Scientist: The target is a DUF1990 domain-containing protein from Actinomycetes, with this sequence: MSDLTYPEIGATAGVLPPGYHHVRAERVIGRGRFAFEQAADALLCGAVQRRAGATVRMSETPLRVGTRIDMRLGPFGIPCLVVWAERDDQHAGFAYGSLPGHPESGEERFELALAPTGEVTFTITAFSRPGRWFTRLAWPLNRAIQRRMTARYLCTLDSPTR

The starting minibinder is: EDPIQVLIQMLQLFIDLLDDDDDIDAEVLKDFAEFLAEEIEKSGSKDKYRDDLEKAMKAYRKKYERYRRRRGGPDGRDDEAYAAFMRIIEEAIR

Co-folded model of the target and the binder:
Amino acid sequence: MSDLTYPEIGATAGVLPPGYHHVRAERVIGRGRFAFEQAADALLCGAVQRRAGATVRMSETPLRVGTRIDMRLGPFGIPCLVVWAERDDQHAGFAYGSLPGHPESGEERFELALAPTGEVTFTITAFSRPGRWFTRLAWPLNRAIQRRMTARYLCTLDSPTR
Amino acid sequence: EDPIQVLIQMLQLFIDLLDDDDDIDAEVLKDFAEFLAEEIEKSGSKDKYRDDLEKAMKAYRKKYERYRRRRGGPDGRDDEAYAAFMRIIEEAIR
Repeated sequence: MSDLTYPEIGATAGVLPPGYHHVRAERVIGRGRFAFEQAADALLCGAVQRRAGATVRMSETPLRVGTRIDMRLGPFGIPCLVVWAERDDQHAGFAYGSLPGHPESGEERFELALAPTGEVTFTITAFSRPGRWFTRLAWPLNRAIQRRMTARYLCTLDSPTR
Repeated sequence: EDPIQVLIQMLQLFIDLLDDDDDIDAEVLKDFAEFLAEEIEKSGSKDKYRDDLEKAMKAYRKKYERYRRRRGGPDGRDDEAYAAFMRIIEEAIR
């Protein structure tokens, strides 16, 4: 039994549930097999979150379904549980959901795709609502923090291209 | 668990995140300063928060000046919201 703070587990894979704020953002981060494999290695070891400025403790590295990820951003703890993880030749990604104590309640999905054209795209899909009293009181500052963190995440896997 | 202290920590975190080239969110910060000033007034404990808020103001000033240079000139709306933020917080901890 999971301690996730929301019932729509895995919904970042499809239609995002009503009653939450929705995020979808993407970025081309490189081209070709090497760029994809390098980004996928980093993604599944928590590099997105670390490079965006969080301290990250993972119960398993590389992550898999059931891995607990305890992050910290400033003084705020951000406990998450991995609910989906995948890696094959053209796709890699994971999603985590909020555990009790998380400032938000919801799920966030990070995925890479290597297109037949060679383009590697990093996509972030999320739904969230305030999960603590202070995030409920601090609207719209809380929303602005979320937006800036998503923008930071998107820039963490860029391949060094020529 | 001091609610005002937690709100100041959220403010400090947000100001730290202003390192990128994105929107400065000056109006959001002004609105939050108004809310925070009211809570400090209700508490009767302005001295308790002075040091942390002065630190936050200094950090925001530095980031706002960088934003202004990048923008290449005045923006009446953002500049007004920034000035209001500073006045509101200064008055709240005076």

Colleague: Every structure and change in binding here is computed, not measured.

Scientist: For binding, is the M10W+L17V+F32W variant an upgrade or a downgrade?

Colleague: A large predicted downgrade. Binder Met10, Leu17 and Phe32 originally meet hydrophobic target residues including Phe76, Ile145 and Leu141. The tryptophans may be too bulky, but the variant cannot be placed reliably, so the cause is uncertain.

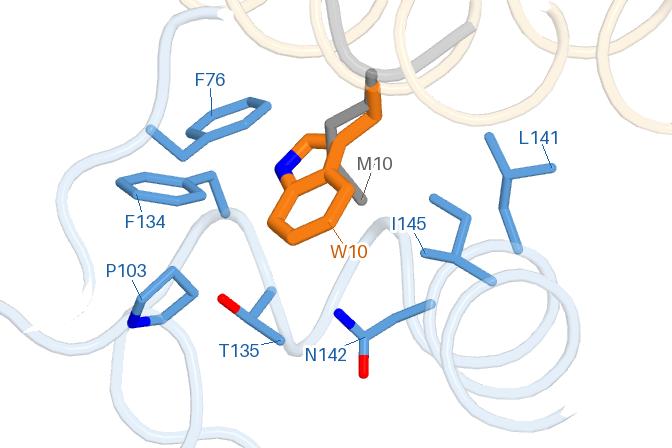
M10W is shown with the old side chain gray, the new one orange, and target residues including Phe76, Phe134 and Asn142 blue. The close-ups each come from a single predicted structure, whose polar contacts are dashed; only those that persist from model to model count as bonds in the text.

Scientist: Suppose someone swaps in V6T. Would that be an upgrade?

Colleague: No, more of a wash in the prediction. Threonine resembles valine in shape and keeps its contacts with target Trp133 and Phe134.

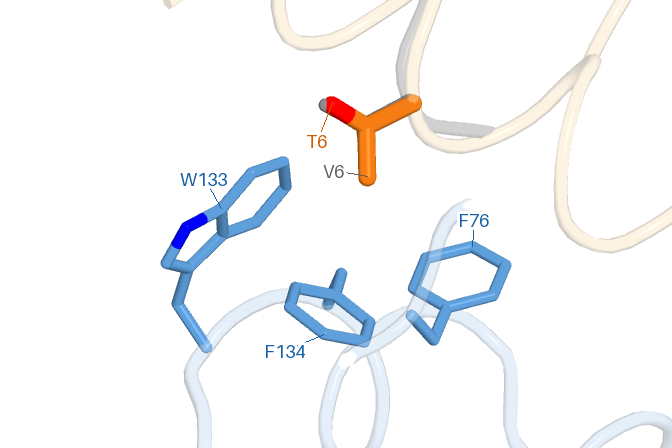
V6T appears beside target Phe76, Trp133 and Phe134.

Scientist: Is V6F+L7Y+F14M likely to make the binder stickier?

Colleague: No, predicted binding is about unchanged. In the binder's first helix, Phe6 trades target Trp133 for Phe76 and Thr135, Tyr7 hydrogen-bonds to the backbone of target Phe134, and Met14 keeps phenylalanine's partners. Contacts lost elsewhere may offset the gains.

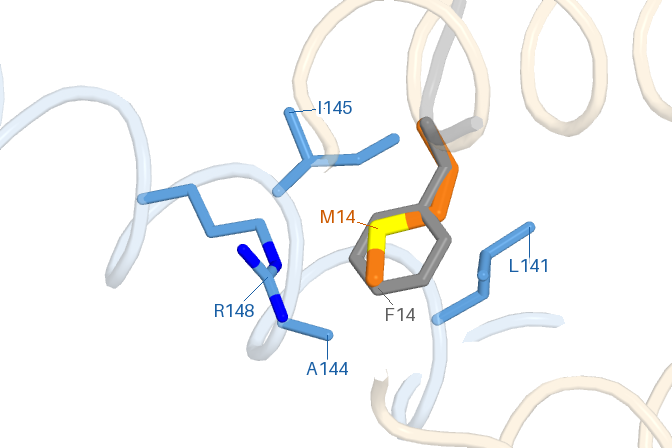
F14M appears beside target Leu141, Ala144, Ile145 and Arg148.

Scientist: Is L17E an upgrade or a downgrade?

Colleague: A large downgrade in predicted binding. Binder Leu17 lies against target Ile145, Arg148, Met149 and Arg152, whereas glutamate makes only a salt bridge to Arg152. That charge pair apparently cannot replace the nonpolar packing.

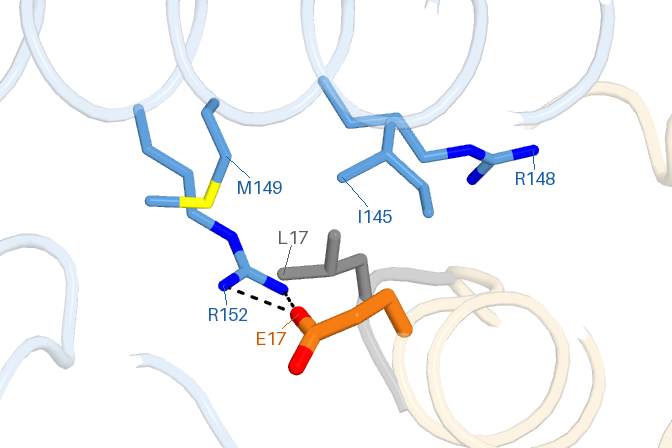
L17E appears beside target Ile145, Arg148, Met149 and Arg152.

Scientist: Would swapping in D25L+F32S+F35L be an upgrade?

Colleague: No, a steep predicted downgrade, with no dependable model of the complex. Binder Asp25 loses the charge that pairs with target Arg147 and Arg148, and Phe32 loses the ring covering target Ala138 and Leu141. Their effects cannot be separated from that of F35L, beside target Leu137.

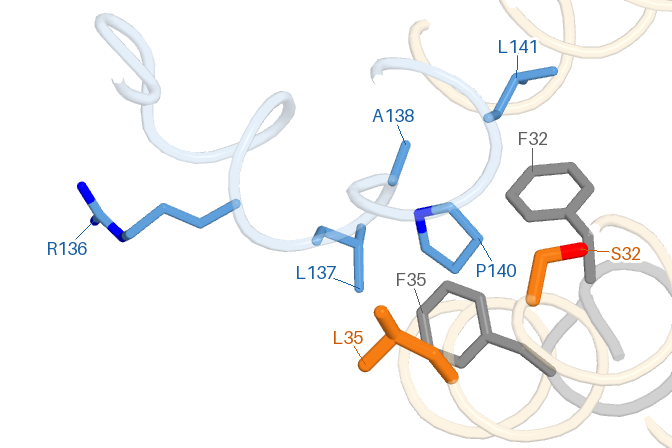
F32S and F35L appear with target Leu137, Ala138 and Leu141.

Scientist: Is V6I+Q9D+S45K likely to make it stickier?

Colleague: Yes, it is predicted to be stickier, and becomes the best design so far. Binder Ile6 keeps target Trp133 and Phe134 and also reaches Phe76, while binder Met10 gains target Leu141. Binder Asp9, like glutamine, rests against target Pro75 and Phe76, and loop position 45 still has no lasting contact. Fuller packing may help, but no mutation can take the credit alone.

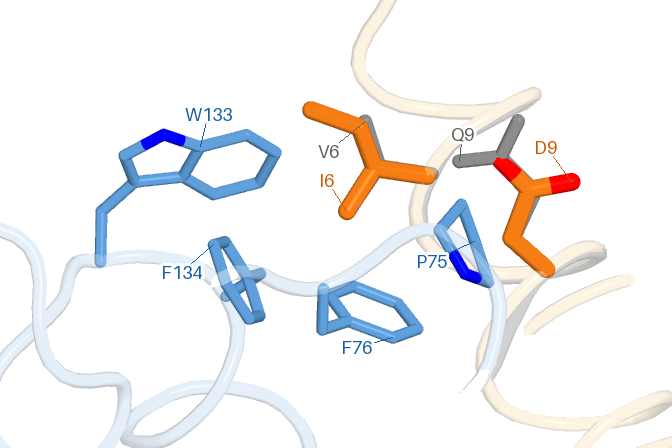
V6I and Q9D appear with target Pro75, Phe76, Trp133 and Phe134.

Scientist: On that design, is P3L+L11M+V28L an upgrade or a downgrade?

Colleague: A large computed downgrade. Binder Leu3 adds target Leu137, Met11 only grazes target Leu141, as leucine does, and Leu28 shifts from Leu141 to target Pro140. Binder Ile6 and Met10 lose hydrophobic contacts, which may outweigh new salt bridges from binder Asp19 and Asp22.

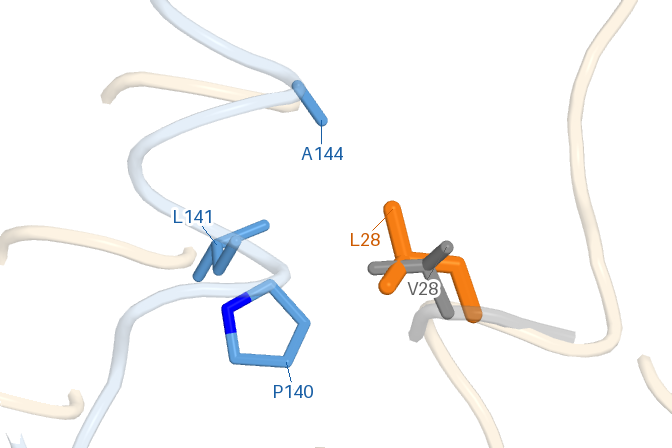
V28L appears beside target Pro140, Leu141 and Ala144.

Scientist: Suppose someone swaps in D22A. Would that help?

Colleague: No, a predicted downgrade. Neither residue at this binder loop position holds on to the target. Binder Phe35 loses target Leu137, but the contacts offer no clear link to the mutation.

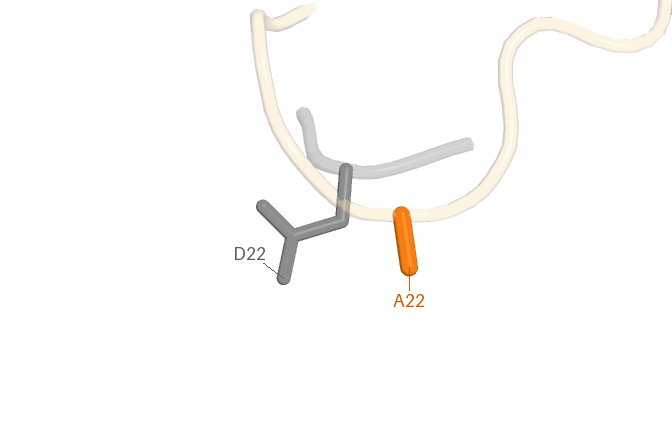
D22A is shown with no target residue near enough to draw.

Scientist: Is M10Y+L17P+F35N likely to make it stickier?

Colleague: No, it is expected to be less sticky. Binder Tyr10 hydrogen-bonds to target Asn142 but loses Leu141. Binder Pro17 gives up target Ile145 and Met149, and binder Asn35 scarcely reaches target Leu137. Proline may also distort the end of the first helix.

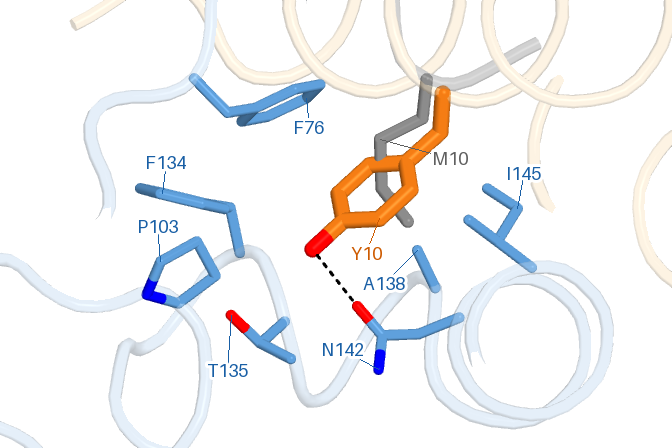
M10Y appears beside target Phe76, Phe134, Ala138 and Asn142.

Scientist: Is D25K an upgrade or a downgrade?

Colleague: A large predicted downgrade. Asp25, in the binder's loop, forms salt bridges with target Arg147 and Arg148. Lysine finds no stable partner and is probably repelled by them. Packing by binder Met10, Phe14 and Leu17 thins too, suggesting that the aspartate anchors the wider interface.

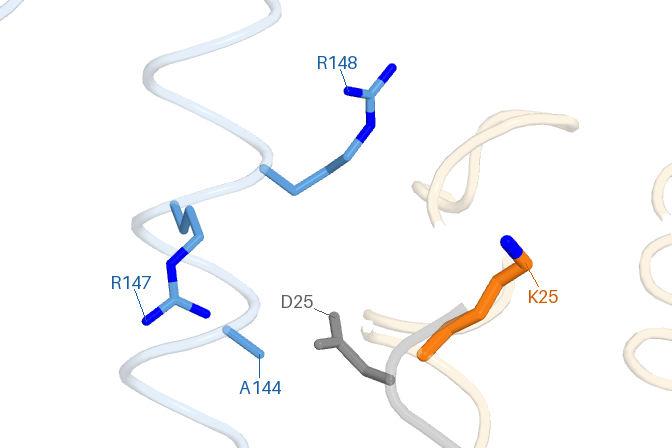
D25K appears beside target Ala144, Arg147 and Arg148.

Scientist: Would swapping in P3A+F14S+F32Y be an upgrade?

Colleague: No, a computed wash. Binder Ala3 and Tyr32 keep their predecessors' partners. Binder Ser14 retains target Leu141 and Ile145 but loses Ala144 and Arg148, so the ring at 14 seems dispensable, at least in this combination.

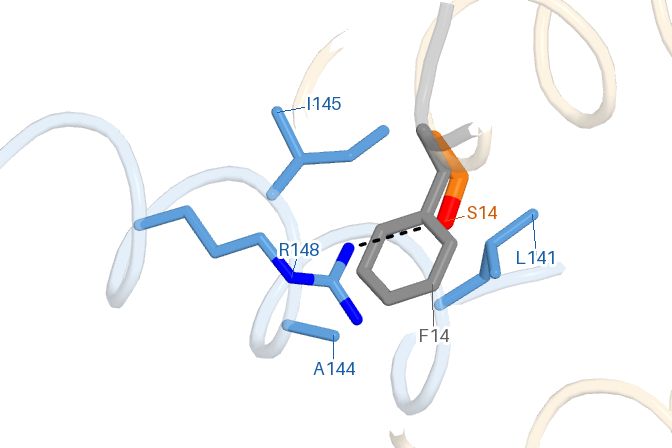
F14S appears beside target Leu141, Ala144, Ile145 and Arg148.

Scientist: Is I6T+V28I+D79E likely to make it stickier?

Colleague: No, modelled binding stays about the same. Binder Thr6 still meets target Phe76, Trp133 and Phe134, and binder Ile28 still meets target Leu141, plausibly because both keep a branched shape. Position 79, in the fourth helix, makes no persistent contact either way.

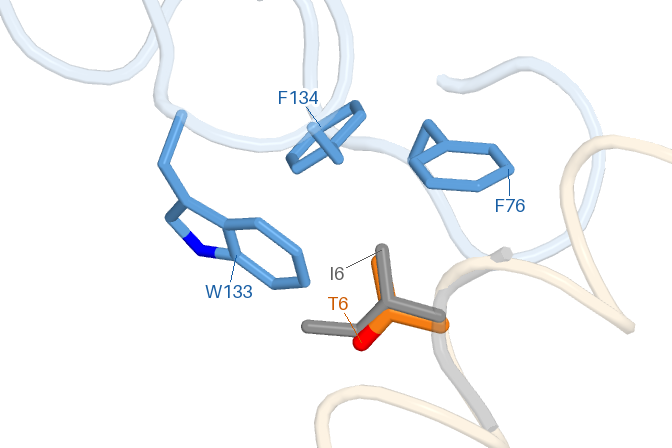
I6T appears beside target Phe76, Trp133 and Phe134.

Scientist: Is F35L alone an upgrade or a downgrade?

Colleague: A predicted upgrade, and it joins the best design so far. Leucine in the binder's second helix keeps the contact with target Leu137, which binder Leu7 now reaches too. Binder Met10 trades target Phe134 for Ile145. The smaller side chain may let the helices settle more snugly. This also suggests that the earlier drop with D25L+F32S+F35L comes from the other mutations.

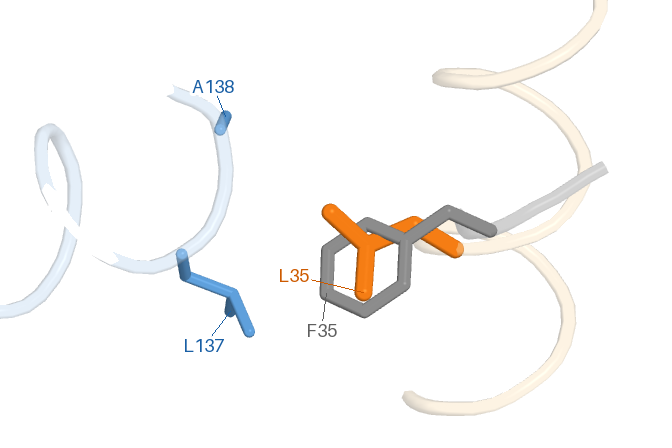
F35L appears beside target Leu137 and Ala138.

Scientist: Suppose someone then swaps in L35Y. Would that be an upgrade?

Colleague: No, a predicted downgrade. Tyrosine still touches target Leu137, so the contacts alone do not explain it. With phenylalanine also trailing leucine, an aromatic ring may fit less well here.

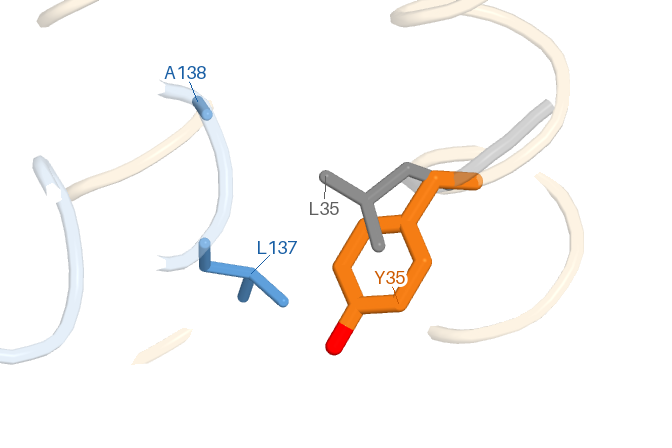
L35Y appears beside target Leu137 and Ala138.

Scientist: Is D22A likely to make the binder stickier with Leu35 in place?

Colleague: No, predicted binding is about unchanged. Binder Ala22 now brushes target Arg148, while binder Leu17 loses that arginine. The mutation's cost seems to depend on the surrounding design, and Asp22 stays.

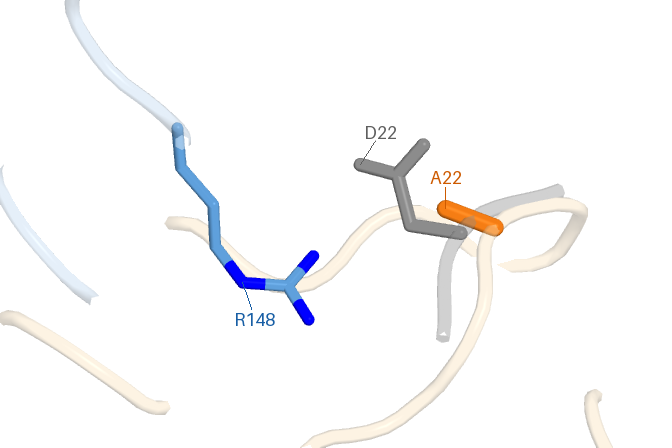
D22A appears beside target Arg148.

Scientist: Is L17W+L18E+D19Q an upgrade or a downgrade?

Colleague: A computed downgrade. Binder Trp17 loses target Ile145, and binder Glu18 loses leucine's contact with target Arg148. Position 19 still only skims target Arg152. Binder Lys63 also comes close to Arg148, so repulsion may add to the lost packing.

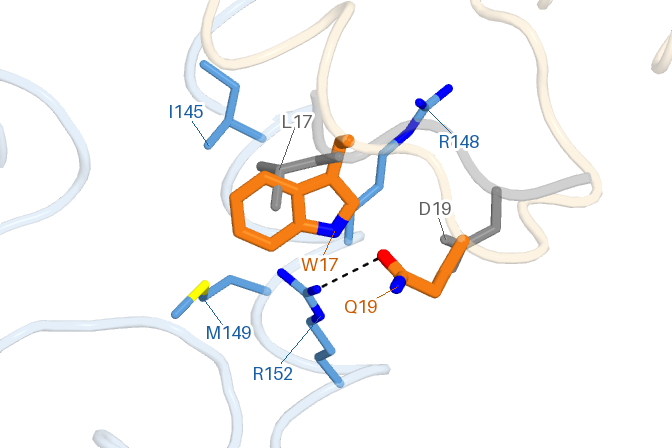
L17W and D19Q appear with target Ile145, Arg148, Met149 and Arg152.

Scientist: Would swapping in M10L+L13R+D19E be an upgrade?

Colleague: No, a predicted downgrade. Binder Leu10 misses target Ala138 and Asn142, which methionine reaches. Binder Arg13 keeps target Leu73 but loses Phe76 and Ile145. Binder Glu19 gains a salt bridge to target Arg152, apparently too little to compensate.

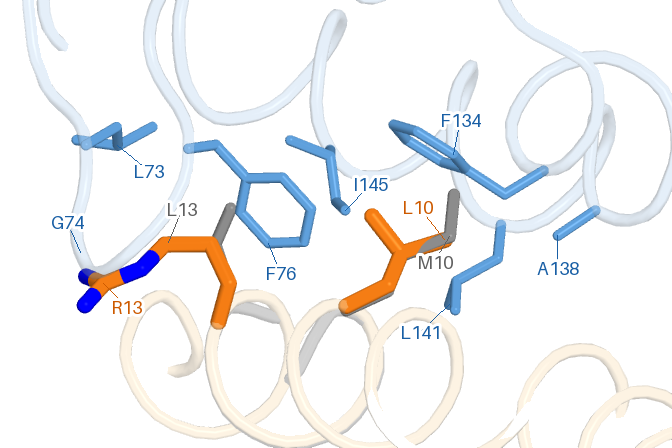
M10L and L13R appear with target Leu73, Phe76, Leu141 and Ile145.

Scientist: Is E39K likely to make it stickier?

Colleague: No, binding is expected to stay about the same. Binder Glu39, in the second helix, has no regular partner, and lysine only grazes target Leu137. The position is probably too peripheral for its charge to matter.

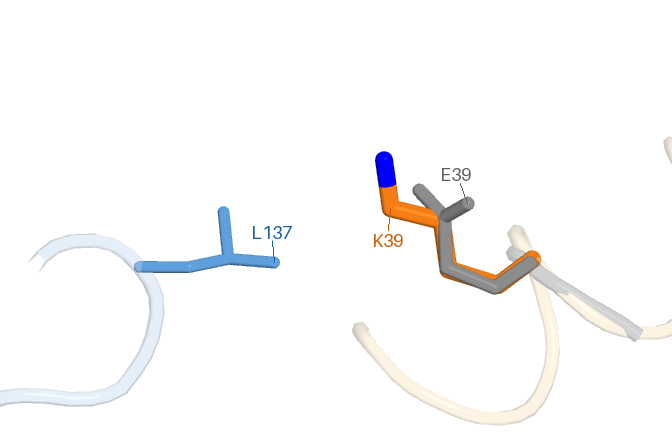
E39K appears beside target Leu137.

Scientist: Which design is best overall?

Colleague: The one carrying V6I+Q9D+F35L+S45K, which has a confidently modelled interface and is predicted to bind far better than the start. Its sequence is: EDPIQILIDMLQLFIDLLDDDDDIDAEVLKDFAELLAEEIEKSGKKDKYRDDLEKAMKAYRKKYERYRRRRGGPDGRDDEAYAAFMRIIEEAIR

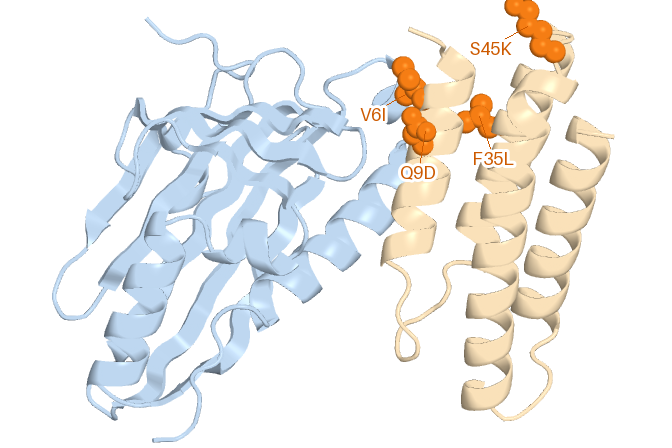
The whole final complex is shown with the target pale blue, the binder pale orange, and side chains that differ from the start as orange spheres.

Scientist: What does this target want from a binder?

Colleague: The predictions favor close hydrophobic packing next to an acidic anchor. In the binder's first helix, Ile6, Met10, Leu13 and Leu17 cover target Phe76, Trp133, Phe134, Leu141, Ile145 and Met149. In the second, Val28 and Phe32 meet target Leu141, and leucine at 35 suits target Leu137 better than either aromatic residue tried. Between the helices, binder Asp25 supplies the negative charge for target Arg147 and Arg148. Binder positions 6, 14 and 39 appear more forgiving.

The predictions argue most clearly against lysine at 25 and glutamate at 17. Variants replacing Met10 or Leu13 also fare worse, though always alongside other mutations. New salt bridges are not predicted to make up for lost hydrophobic contact.